Biochemist: The target is a DUF2200 domain-containing protein from Lactobacillales: MKEEVDEIICWLTGYSQTELEYQLQKQVTFEQFFAEAPVPNPSRSLITGVVCGVRVEDIEDNLMKEIRYLDKMIDELAKGKKMEKILRS

The starting design is a 67-residue minibinder: PPRRRRLLRSVREAILEIAKERLGLGNLSPEEEVEVVKRAARSIVTMQDFYRVLEEAEREEEEEEQQ

In silico complex, binder last:
């Protein structure tokens, strides 16, 4: 699970595994973590779906959008979706 | 067979739970939950905190499998 979560986060943000570990060591908040992402993945816009009646486009806060993308991908992992399907391309 | 992925249900819920513990908060309305998550993600909850929750979830699954 941790390795798969790391892979999802690296896909979303452009961090390498080493950069991810460095950011964790710095104890960055979620906001700082996403703000320092080197290459936000443009394919994250392919992550869609309504969960509990909330539309993605109704989320105006950029940080909350990034958390929502991560949340959806981790939910898919928890439901057994294959990594190749989770990591949109 | 045990479900390996059931322990982490959502990142948003993890942030909220950590924030409520650290701020001493009780029941929140849906609107309050949104604001608490936003504040916590900005200034209270770290990515390291999230990974600790993830590691605890994995450890609990391993202990259950040893029985």
């Amino acid at each position: 699970m941790k390795e798969e979560v790391d892979e999802i986060i690296c896909w979303l943000t452009g961090y390498s595994q080493t950069e991810l570990e460095y950011q964790l060591q710095k104890q960055v908040t979620f906001e700082q973590f996403f703000a320092e992402a080197p290459v936000p993945n443009p394919s994250r816009s392919l992550i869609t779906g309504v969960v509990c009646g909330v539309r993605v486009e109704d989320i105006e806060d950029n940080l909350m959008k990034e958390i929502r993308y991560l949340d959806k991908m981790i939910d898919e992992l928890a439901k057994g979706k294959k990594m190749e399907k989770i990591l949109r391309s | 067979p045990p479900r390996r992925r059931r322990l982490l249900r959502s990142v948003r819920e993890a942030i909220l739970e950590i924030a409520k513990e650290r701020l001493g908060l009780g029941n929140l309305s849906p609107e309050e939950e949104v604001e608490v998550v936003k504040r916590a993600a900005r200034s209270i909850v770290t990515m390291q905190d999230f990974y600790r929750v993830l590691e605890e979830a994995e450890r609990e699954e391993e202990e259950e499998e040893q029985q």

Where does it sit?

Structural biologist: Its three helices cover a hydrophobic patch around target Phe30, Ile67 and Leu70, bordered by charged residues including Glu31, Asp61, Arg68 and Asp71. However plausible, these structures and binding effects are computed, not measured.

Biochemist: Binder Arg12 pairs with target Asp71 but lies near Arg68, while binder Met47 touches target Phe30 and Phe33. I'm worried p.Arg12Gln with p.Met47Phe might wreck binding. Should I be?

Structural biologist: No, predicted binding is about the same, so the start remains our working design, the one we build on. Gln12 hydrogen-bonds to target Arg68, and Phe47 also reaches target Ile9, Leu24 and Leu70. Losing the salt bridge may offset those gains.

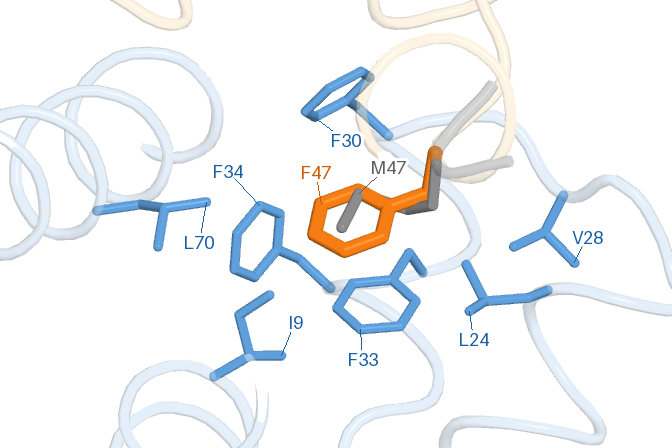
The p.Met47Phe site near target Leu24, Phe30 and Phe33, with the old side chain gray, the new one orange and target residues blue. In every panel, a dashed line is a polar contact in that particular model; the discussion ignores those that don't recur across predictions.

Biochemist: Binder Arg5 has no steady partner, and Val37 rests on target Met64. Would p.Arg5Ile with p.Val37Tyr be worth keeping?

Structural biologist: Not especially; modelled binding barely changes. Ile5 finds no partner either, and Tyr37 extends to target Ile67 without evident benefit.

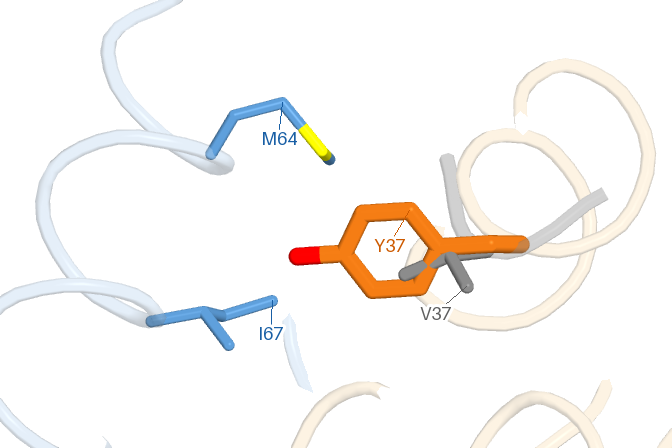
The p.Val37Tyr site beside target Met64 and Ile67.

Biochemist: Should p.Arg42Tyr, p.Thr46Val and p.Leu54Asn go into affinity maturation? Arg42 forms salt bridges with target Glu31 and Asp61, Thr46 touches target Gln27 and Val28, and Leu54 meets target Val5.

Structural biologist: No; they are predicted to undermine binding severely. The binder shifts, putting Tyr42 against target Phe30 and Phe33 and leaving Val46 and Asn54 disengaged. The old salt bridges and packing probably helped position it.

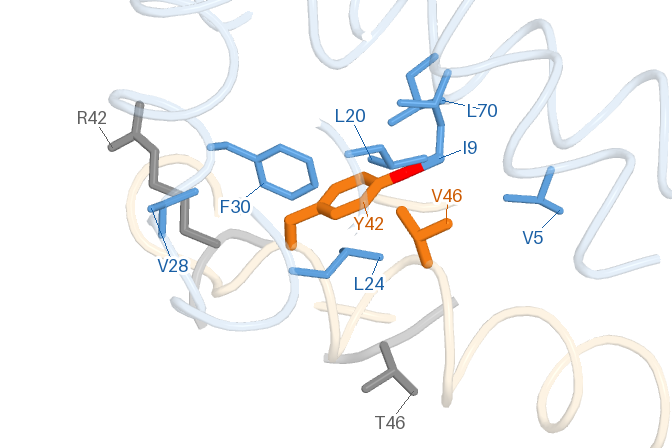
The p.Arg42Tyr and p.Thr46Val sites with target Leu24, Val28 and Phe30, the old binder overlaid on the new pose.

Biochemist: Binder Glu58 hydrogen-bonds to target Met1's backbone, while binder Glu61 makes no steady contact. Is a p.Glu58Asp, p.Glu61Lys variant predicted to bind better or worse than the working design?

Structural biologist: Neither; the prediction is about the same. The shorter Asp58 touches target Met1 without that bond, and Lys61 stays free, suggesting the bond is dispensable here.

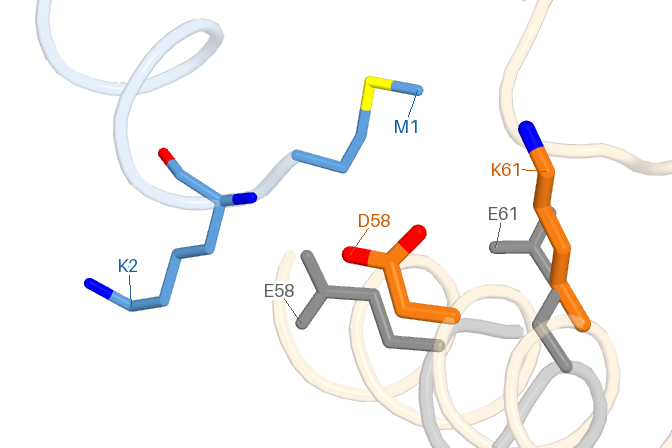
The p.Glu58Asp and p.Glu61Lys sites with target Met1 and Lys2.

Biochemist: Do p.Arg3Phe, p.Arg42Leu and p.Met47Ser strengthen or weaken the complex? Arg3 is unengaged, Arg42 has its salt bridges, and Met47 lies against target Phe30 and Phe33.

Structural biologist: They weaken it greatly in the prediction, which cannot place the binder reliably. New contacts are therefore unknown, but removing charge pairing and hydrophobic packing together is a plausible cause.

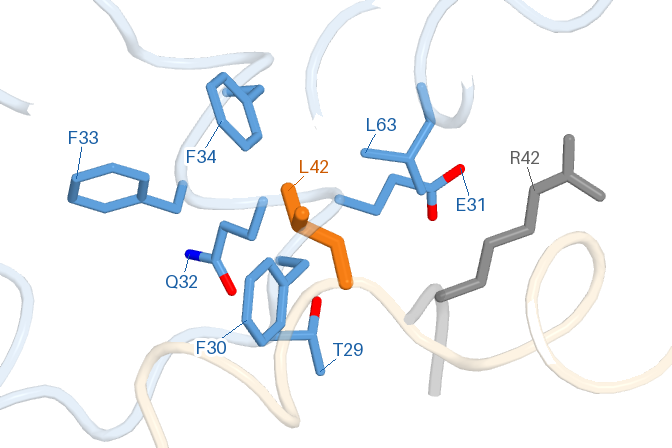
The p.Arg42Leu site near target Glu31 and Leu63, the variant overlaid on the earlier design's pose.

Biochemist: Binder Val11 nestles against target Phe30, Ile67, Leu70 and Asp71, and binder Lys38 against target Met64. Should I worry about p.Val11Lys with p.Lys38Phe?

Structural biologist: Yes, binding is predicted to worsen sharply. Phe38 touches target Val54, Met64 and Arg68, while Lys11 pairs with target Asp71. Both Lys11 and binder Ile15 leave the hydrophobic patch. A long, charged side chain probably fits position 11 poorly.

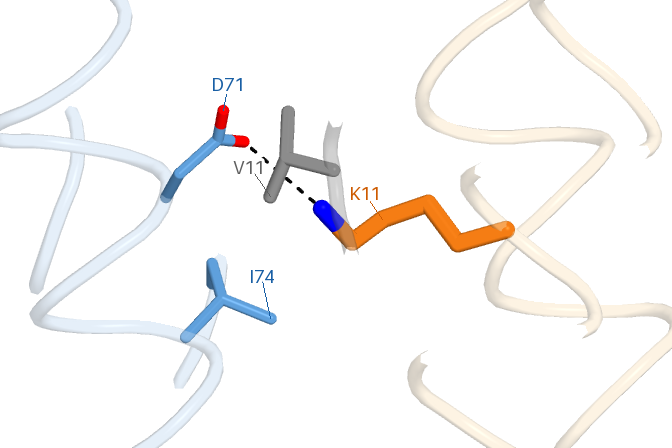
The p.Val11Lys site near target Asp71 and Ile74, the old binder overlaid on the new pose.

Biochemist: Binder Arg3 is unengaged, and Arg4 only grazes target Met1. If p.Arg3Glu and p.Arg4Ser were adopted, would they be worth keeping?

Structural biologist: Not especially; computed binding hardly moves. Neither new residue holds a contact, so these charges seem to matter little here.

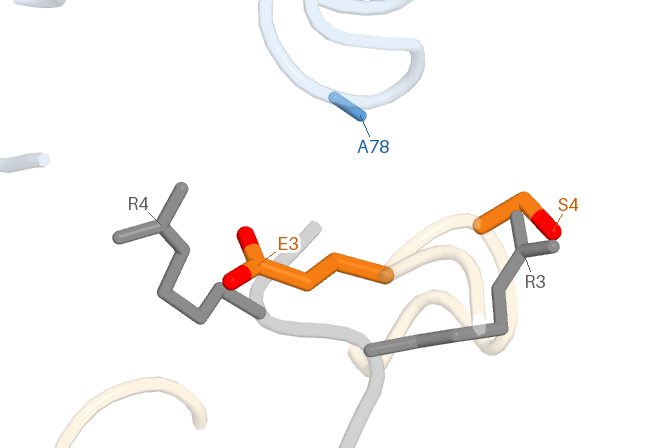
The p.Arg3Glu and p.Arg4Ser sites with target Ala78, the old binder overlaid on the new pose.

Biochemist: Should p.Arg5Ile and p.Met47Leu enter affinity maturation? Arg5 is free, while Met47, besides its packing, makes a backbone hydrogen bond with target Val28.

Structural biologist: They're optional; predicted binding is essentially unaffected, and the working design stands. Ile5 stays free. Leu47 preserves the bond and packing and adds target Leu24, so several sizeable hydrophobic residues seem to suit this spot.

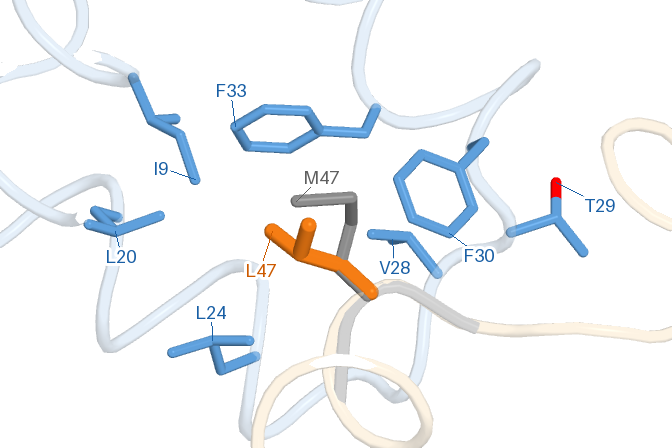
The p.Met47Leu site among target Leu24, Val28, Phe30 and Phe33.

Biochemist: Binder Ser10 brushes target Asp71, and binder Val37 contacts target Met64. Would a p.Ser10Pro, p.Val37Ile variant be expected to bind better or worse?

Structural biologist: Better, by prediction, and it becomes the working design. Both residues keep the same partners, while binder Pro2 settles against target Gly80, Lys81 and Lys82. Proline may stiffen the loop before helix 1, or isoleucine may pack more snugly; the contacts don't settle it.

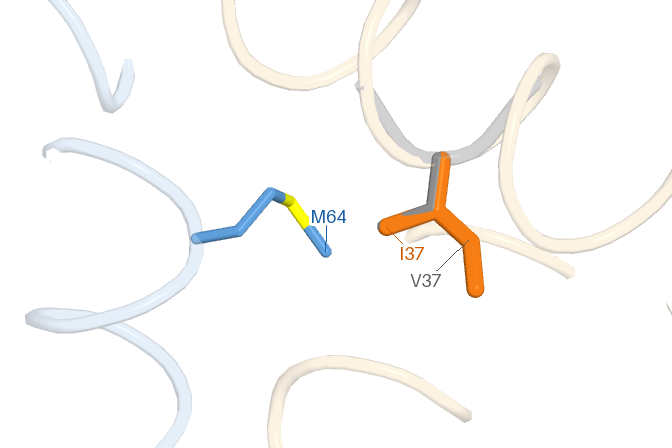
The p.Val37Ile site against target Met64.

Biochemist: Binder Ile15 now touches target Phe30, binder Val34 has no partner, and Arg42 pairs with target Glu31 and Asp61. Do p.Ile15Met, p.Val34Glu and p.Arg42Lys strengthen or weaken the complex?

Structural biologist: They strengthen it in the model, and all are carried forward. Met15 spans target Phe30 and Ile67, and Glu34 forms a salt bridge with target Arg68. These gains probably outweigh Lys42 merely resting against target Glu31.

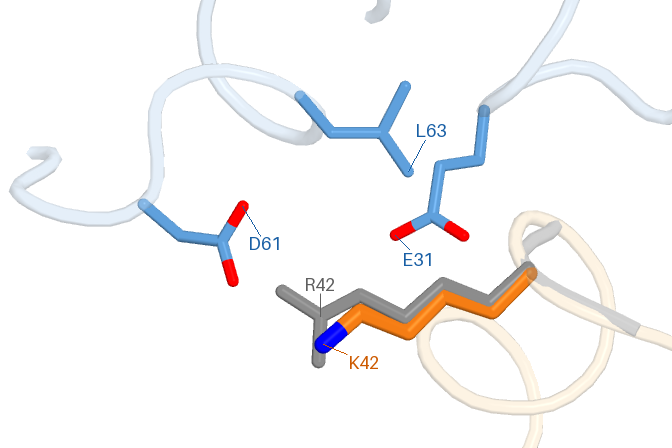
The p.Arg42Lys site near target Glu31, Asp61 and Leu63.

Biochemist: Binder Val11 touches target Phe30, Leu70 and Asp71; binder Arg12 lies against target Ile67, Asp71 and the like-charged Arg68. Should I fear that p.Val11Ala with p.Arg12Ser wrecks binding?

Structural biologist: No, the pair is predicted to enhance it greatly, and joins the working design. Ala11 still touches target Phe30 and Leu70, and Ser12 hydrogen-bonds to target Arg68 and Asp71. Binder Pro10 now meets target Cys52, and binder Lys38 pairs with target Asp61. Smaller side chains and less repulsion may let the helix seat closer, though neither mutation can be credited alone.

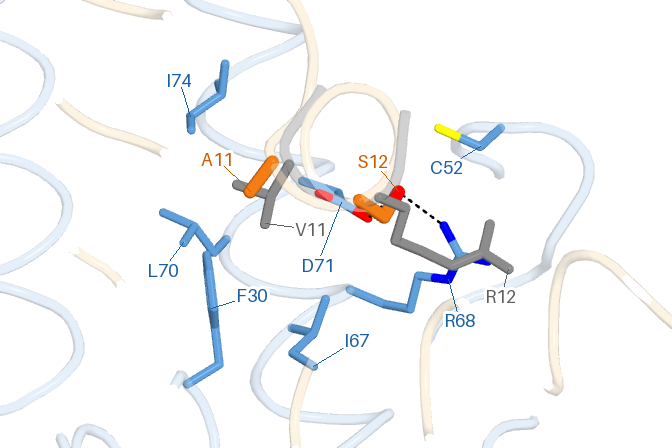
The p.Val11Ala and p.Arg12Ser sites among target Phe30, Arg68, Leu70 and Asp71.

Biochemist: Binder Ala41 makes backbone hydrogen bonds with target Phe30 and Glu31, and binder Glu58 bonds to the backbone of target Met1 and Lys2. Would p.Ala41Leu with p.Glu58Gly be worth keeping?

Structural biologist: No, predicted binding declines steeply. Leu41 presses on target Phe30 and Ile67, Gly58 loses contact, and binder Lys38 and Lys42 lose salt bridges to target Asp61 and Glu31. Leucine may wedge helix 2 outward, while glycine may loosen helix 3.

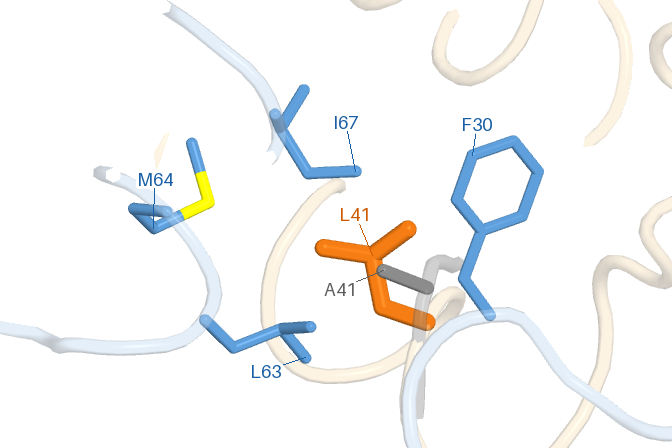
The p.Ala41Leu site near target Phe30, Leu63 and Ile67.

Biochemist: Should p.Ser12Asn, p.Met47Val and p.Phe50Met go into affinity maturation? Ser12 bonds to target Arg68 and Asp71, Met47 touches target Phe30 and Phe33, and Phe50 touches target Val5, Phe30 and Ile74.

Structural biologist: No; they are expected to undermine binding badly. Asn12 lacks serine's side-chain hydrogen bonds, and Met50 trades target Val5 and Ile74 for Leu70. Val47 keeps its partners and adds target Leu24, so the other mutations look likelier causes.

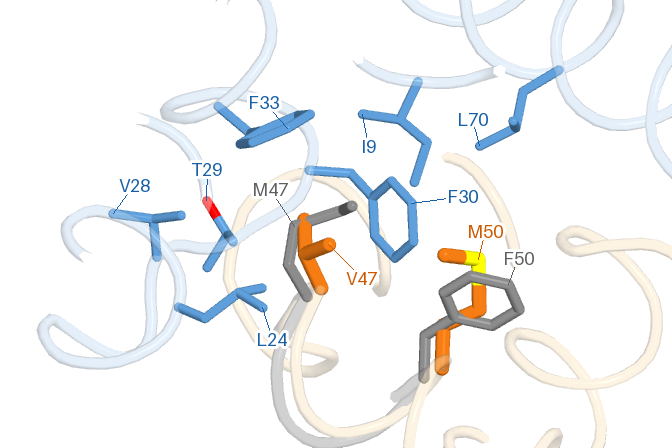
The p.Met47Val and p.Phe50Met sites near target Leu24, Phe30, Phe33 and Leu70.

Biochemist: Is a p.Arg4Ala, p.Ala11Ile, p.Glu58Met variant predicted to bind better or worse? Arg4 now touches target Lys79, Ala11 sits on target Phe30 and Leu70, and Glu58 bonds to target Met1 and Lys2.

Structural biologist: Far worse than the working design, by prediction. Ala4 loses contact, Met58 loses the hydrogen bonds, and Ile11 reaches target Ile74 while binder Phe50 lets go of it. Crowding at position 11 may compound the other losses.

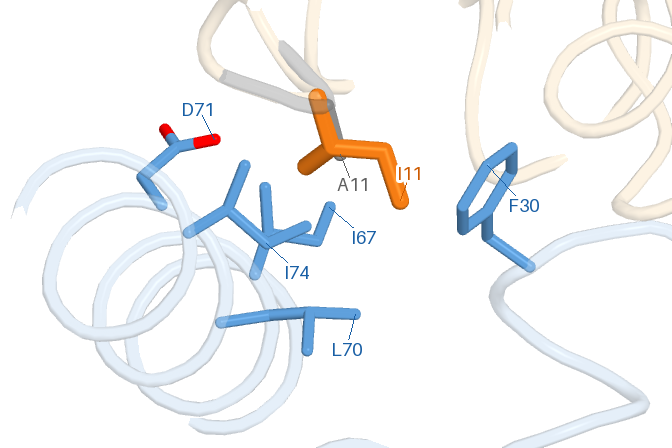
The p.Ala11Ile site among target Phe30, Leu70 and Ile74.

Biochemist: Do p.Arg3Lys and p.Ala11Asn strengthen or weaken the complex? Arg3 skims target Leu77 and Gly80, and Ala11 has its hydrophobic contacts plus a backbone bond to target Asp71.

Structural biologist: They weaken it in the model. Both residues keep their contacts, so those don't explain it. Burying a polar amide beside target Phe30 and Leu70 may be costly.

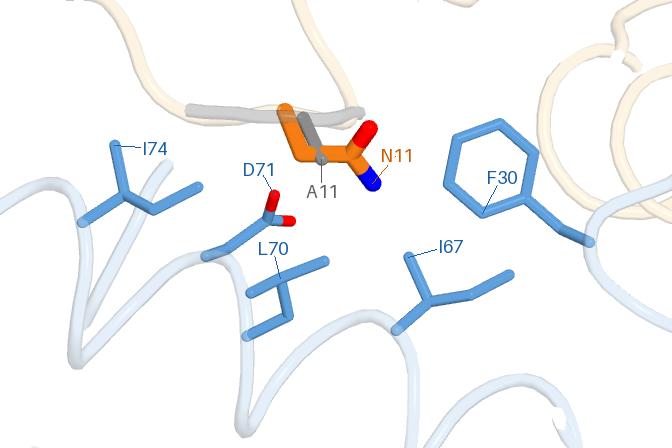
The p.Ala11Asn site beside target Phe30, Leu70 and Asp71.

Biochemist: Should p.Ala11Arg with p.Ser12Phe worry me, given Ala11's hydrophobic seat and Ser12's bonds to target Arg68 and Asp71?

Structural biologist: Yes, binding is predicted to worsen greatly. Arg11 leaves target Phe30 and Leu70 to pair with Asp71 and Asp75, and Phe12 merely leans on target Arg68. As with lysine at position 11, new salt bridges apparently cannot replace the close fit.

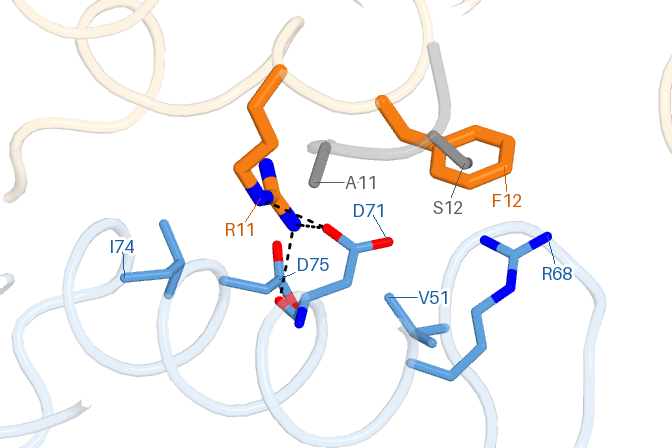
The p.Ala11Arg and p.Ser12Phe sites near target Arg68, Asp71 and Asp75, the old binder overlaid on the new pose.

Biochemist: Would p.Arg5Lys, p.Ala41Lys and p.Leu54Tyr be worth adopting? Arg5 now engages target Met1, Glu4 and Ala78, Ala41 bonds to target Phe30 and Glu31, and Leu54 touches target Met1, Lys2 and Val5.

Structural biologist: No, computed binding falls sharply. Lys5 makes only glancing contact, and Tyr54 retains just target Val5. Lys41 keeps the backbone bonds but takes target Asp61 from binder Lys38, so its salt bridge probably adds little against those losses.

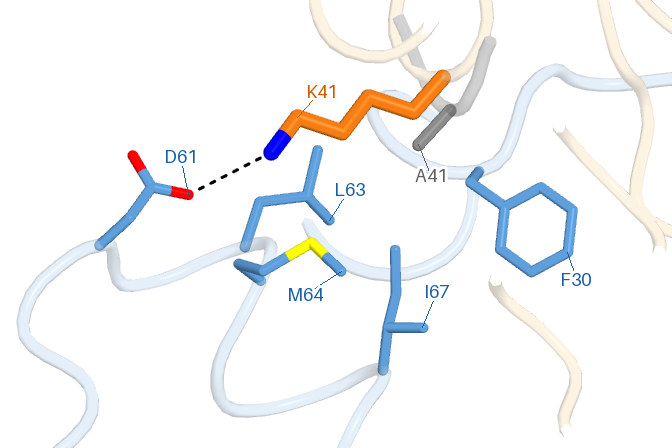
The p.Ala41Lys site near target Phe30, Asp61, Leu63 and Ile67.

Biochemist: Should p.Ser12Pro, p.Lys38Met and p.Glu55Ser enter affinity maturation? Ser12 bonds to target Arg68 and Asp71, Lys38 pairs with target Asp61, and Glu55 touches target Lys2.

Structural biologist: No; predicted binding suffers heavily. Pro12 and Met38 still touch the target, but without the hydrogen bonds or salt bridge, and Ser55 disengages. Packing alone seems a poor substitute along this charged border.

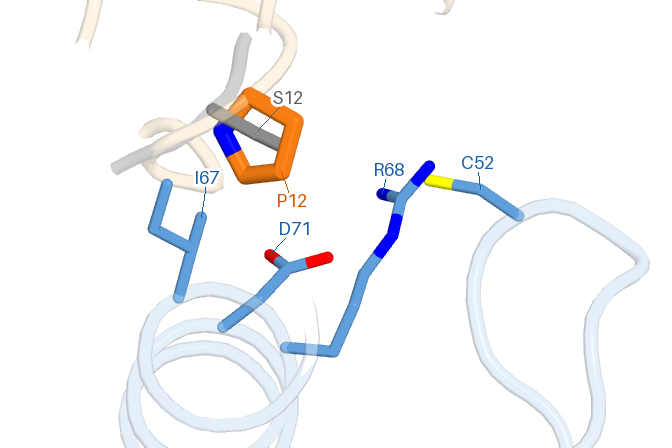
The p.Ser12Pro site near target Ile67, Arg68 and Asp71.

Biochemist: Which design comes out best overall?

Structural biologist: The one carrying p.Ser10Pro, p.Val11Ala, p.Arg12Ser, p.Ile15Met, p.Val34Glu, p.Val37Ile and p.Arg42Lys, predicted to bind far better than the start: PPRRRRLLRPASEAMLEIAKERLGLGNLSPEEEEEVIKRAAKSIVTMQDFYRVLEEAEREEEEEEQQ

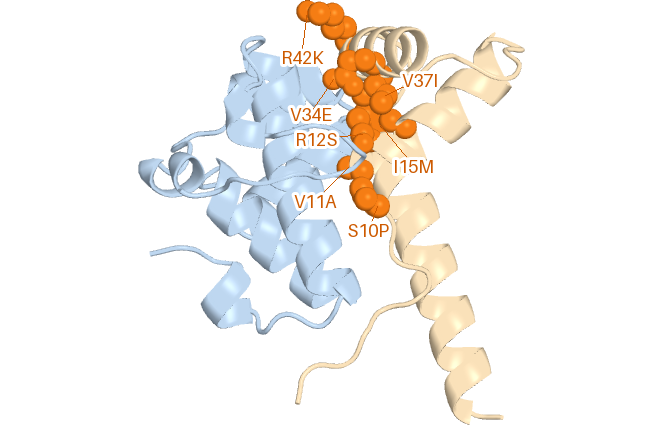
The final complex, with the target pale blue, the binder pale orange and side chains that differ from the start as orange spheres.

Biochemist: So what does this target want from a binder?

Structural biologist: The predictions favor surrounding target Phe30 with small residues where the helices come close, binder Ala11 and Ala41, and larger hydrophobic ones at binder positions 15, 47 and 50. Position 47 appears to accept methionine, leucine or phenylalanine. Binder Ile37 covers target Met64, and binder Tyr51, never varied, bonds to target Asp6.

Around that core, they favor Pro10 leading into helix 1, Ser12 bonding to target Arg68 and Asp71, Glu34 facing target Arg68, and positive side chains at binder positions 38 and 42 for target Asp61 and Glu31. Because the mutations come in groups, these individual preferences are inferences. The predictions disfavor bulk or charge at binder positions 11 and 41, and giving up the border's hydrogen bonds and salt bridges for hydrophobic side chains.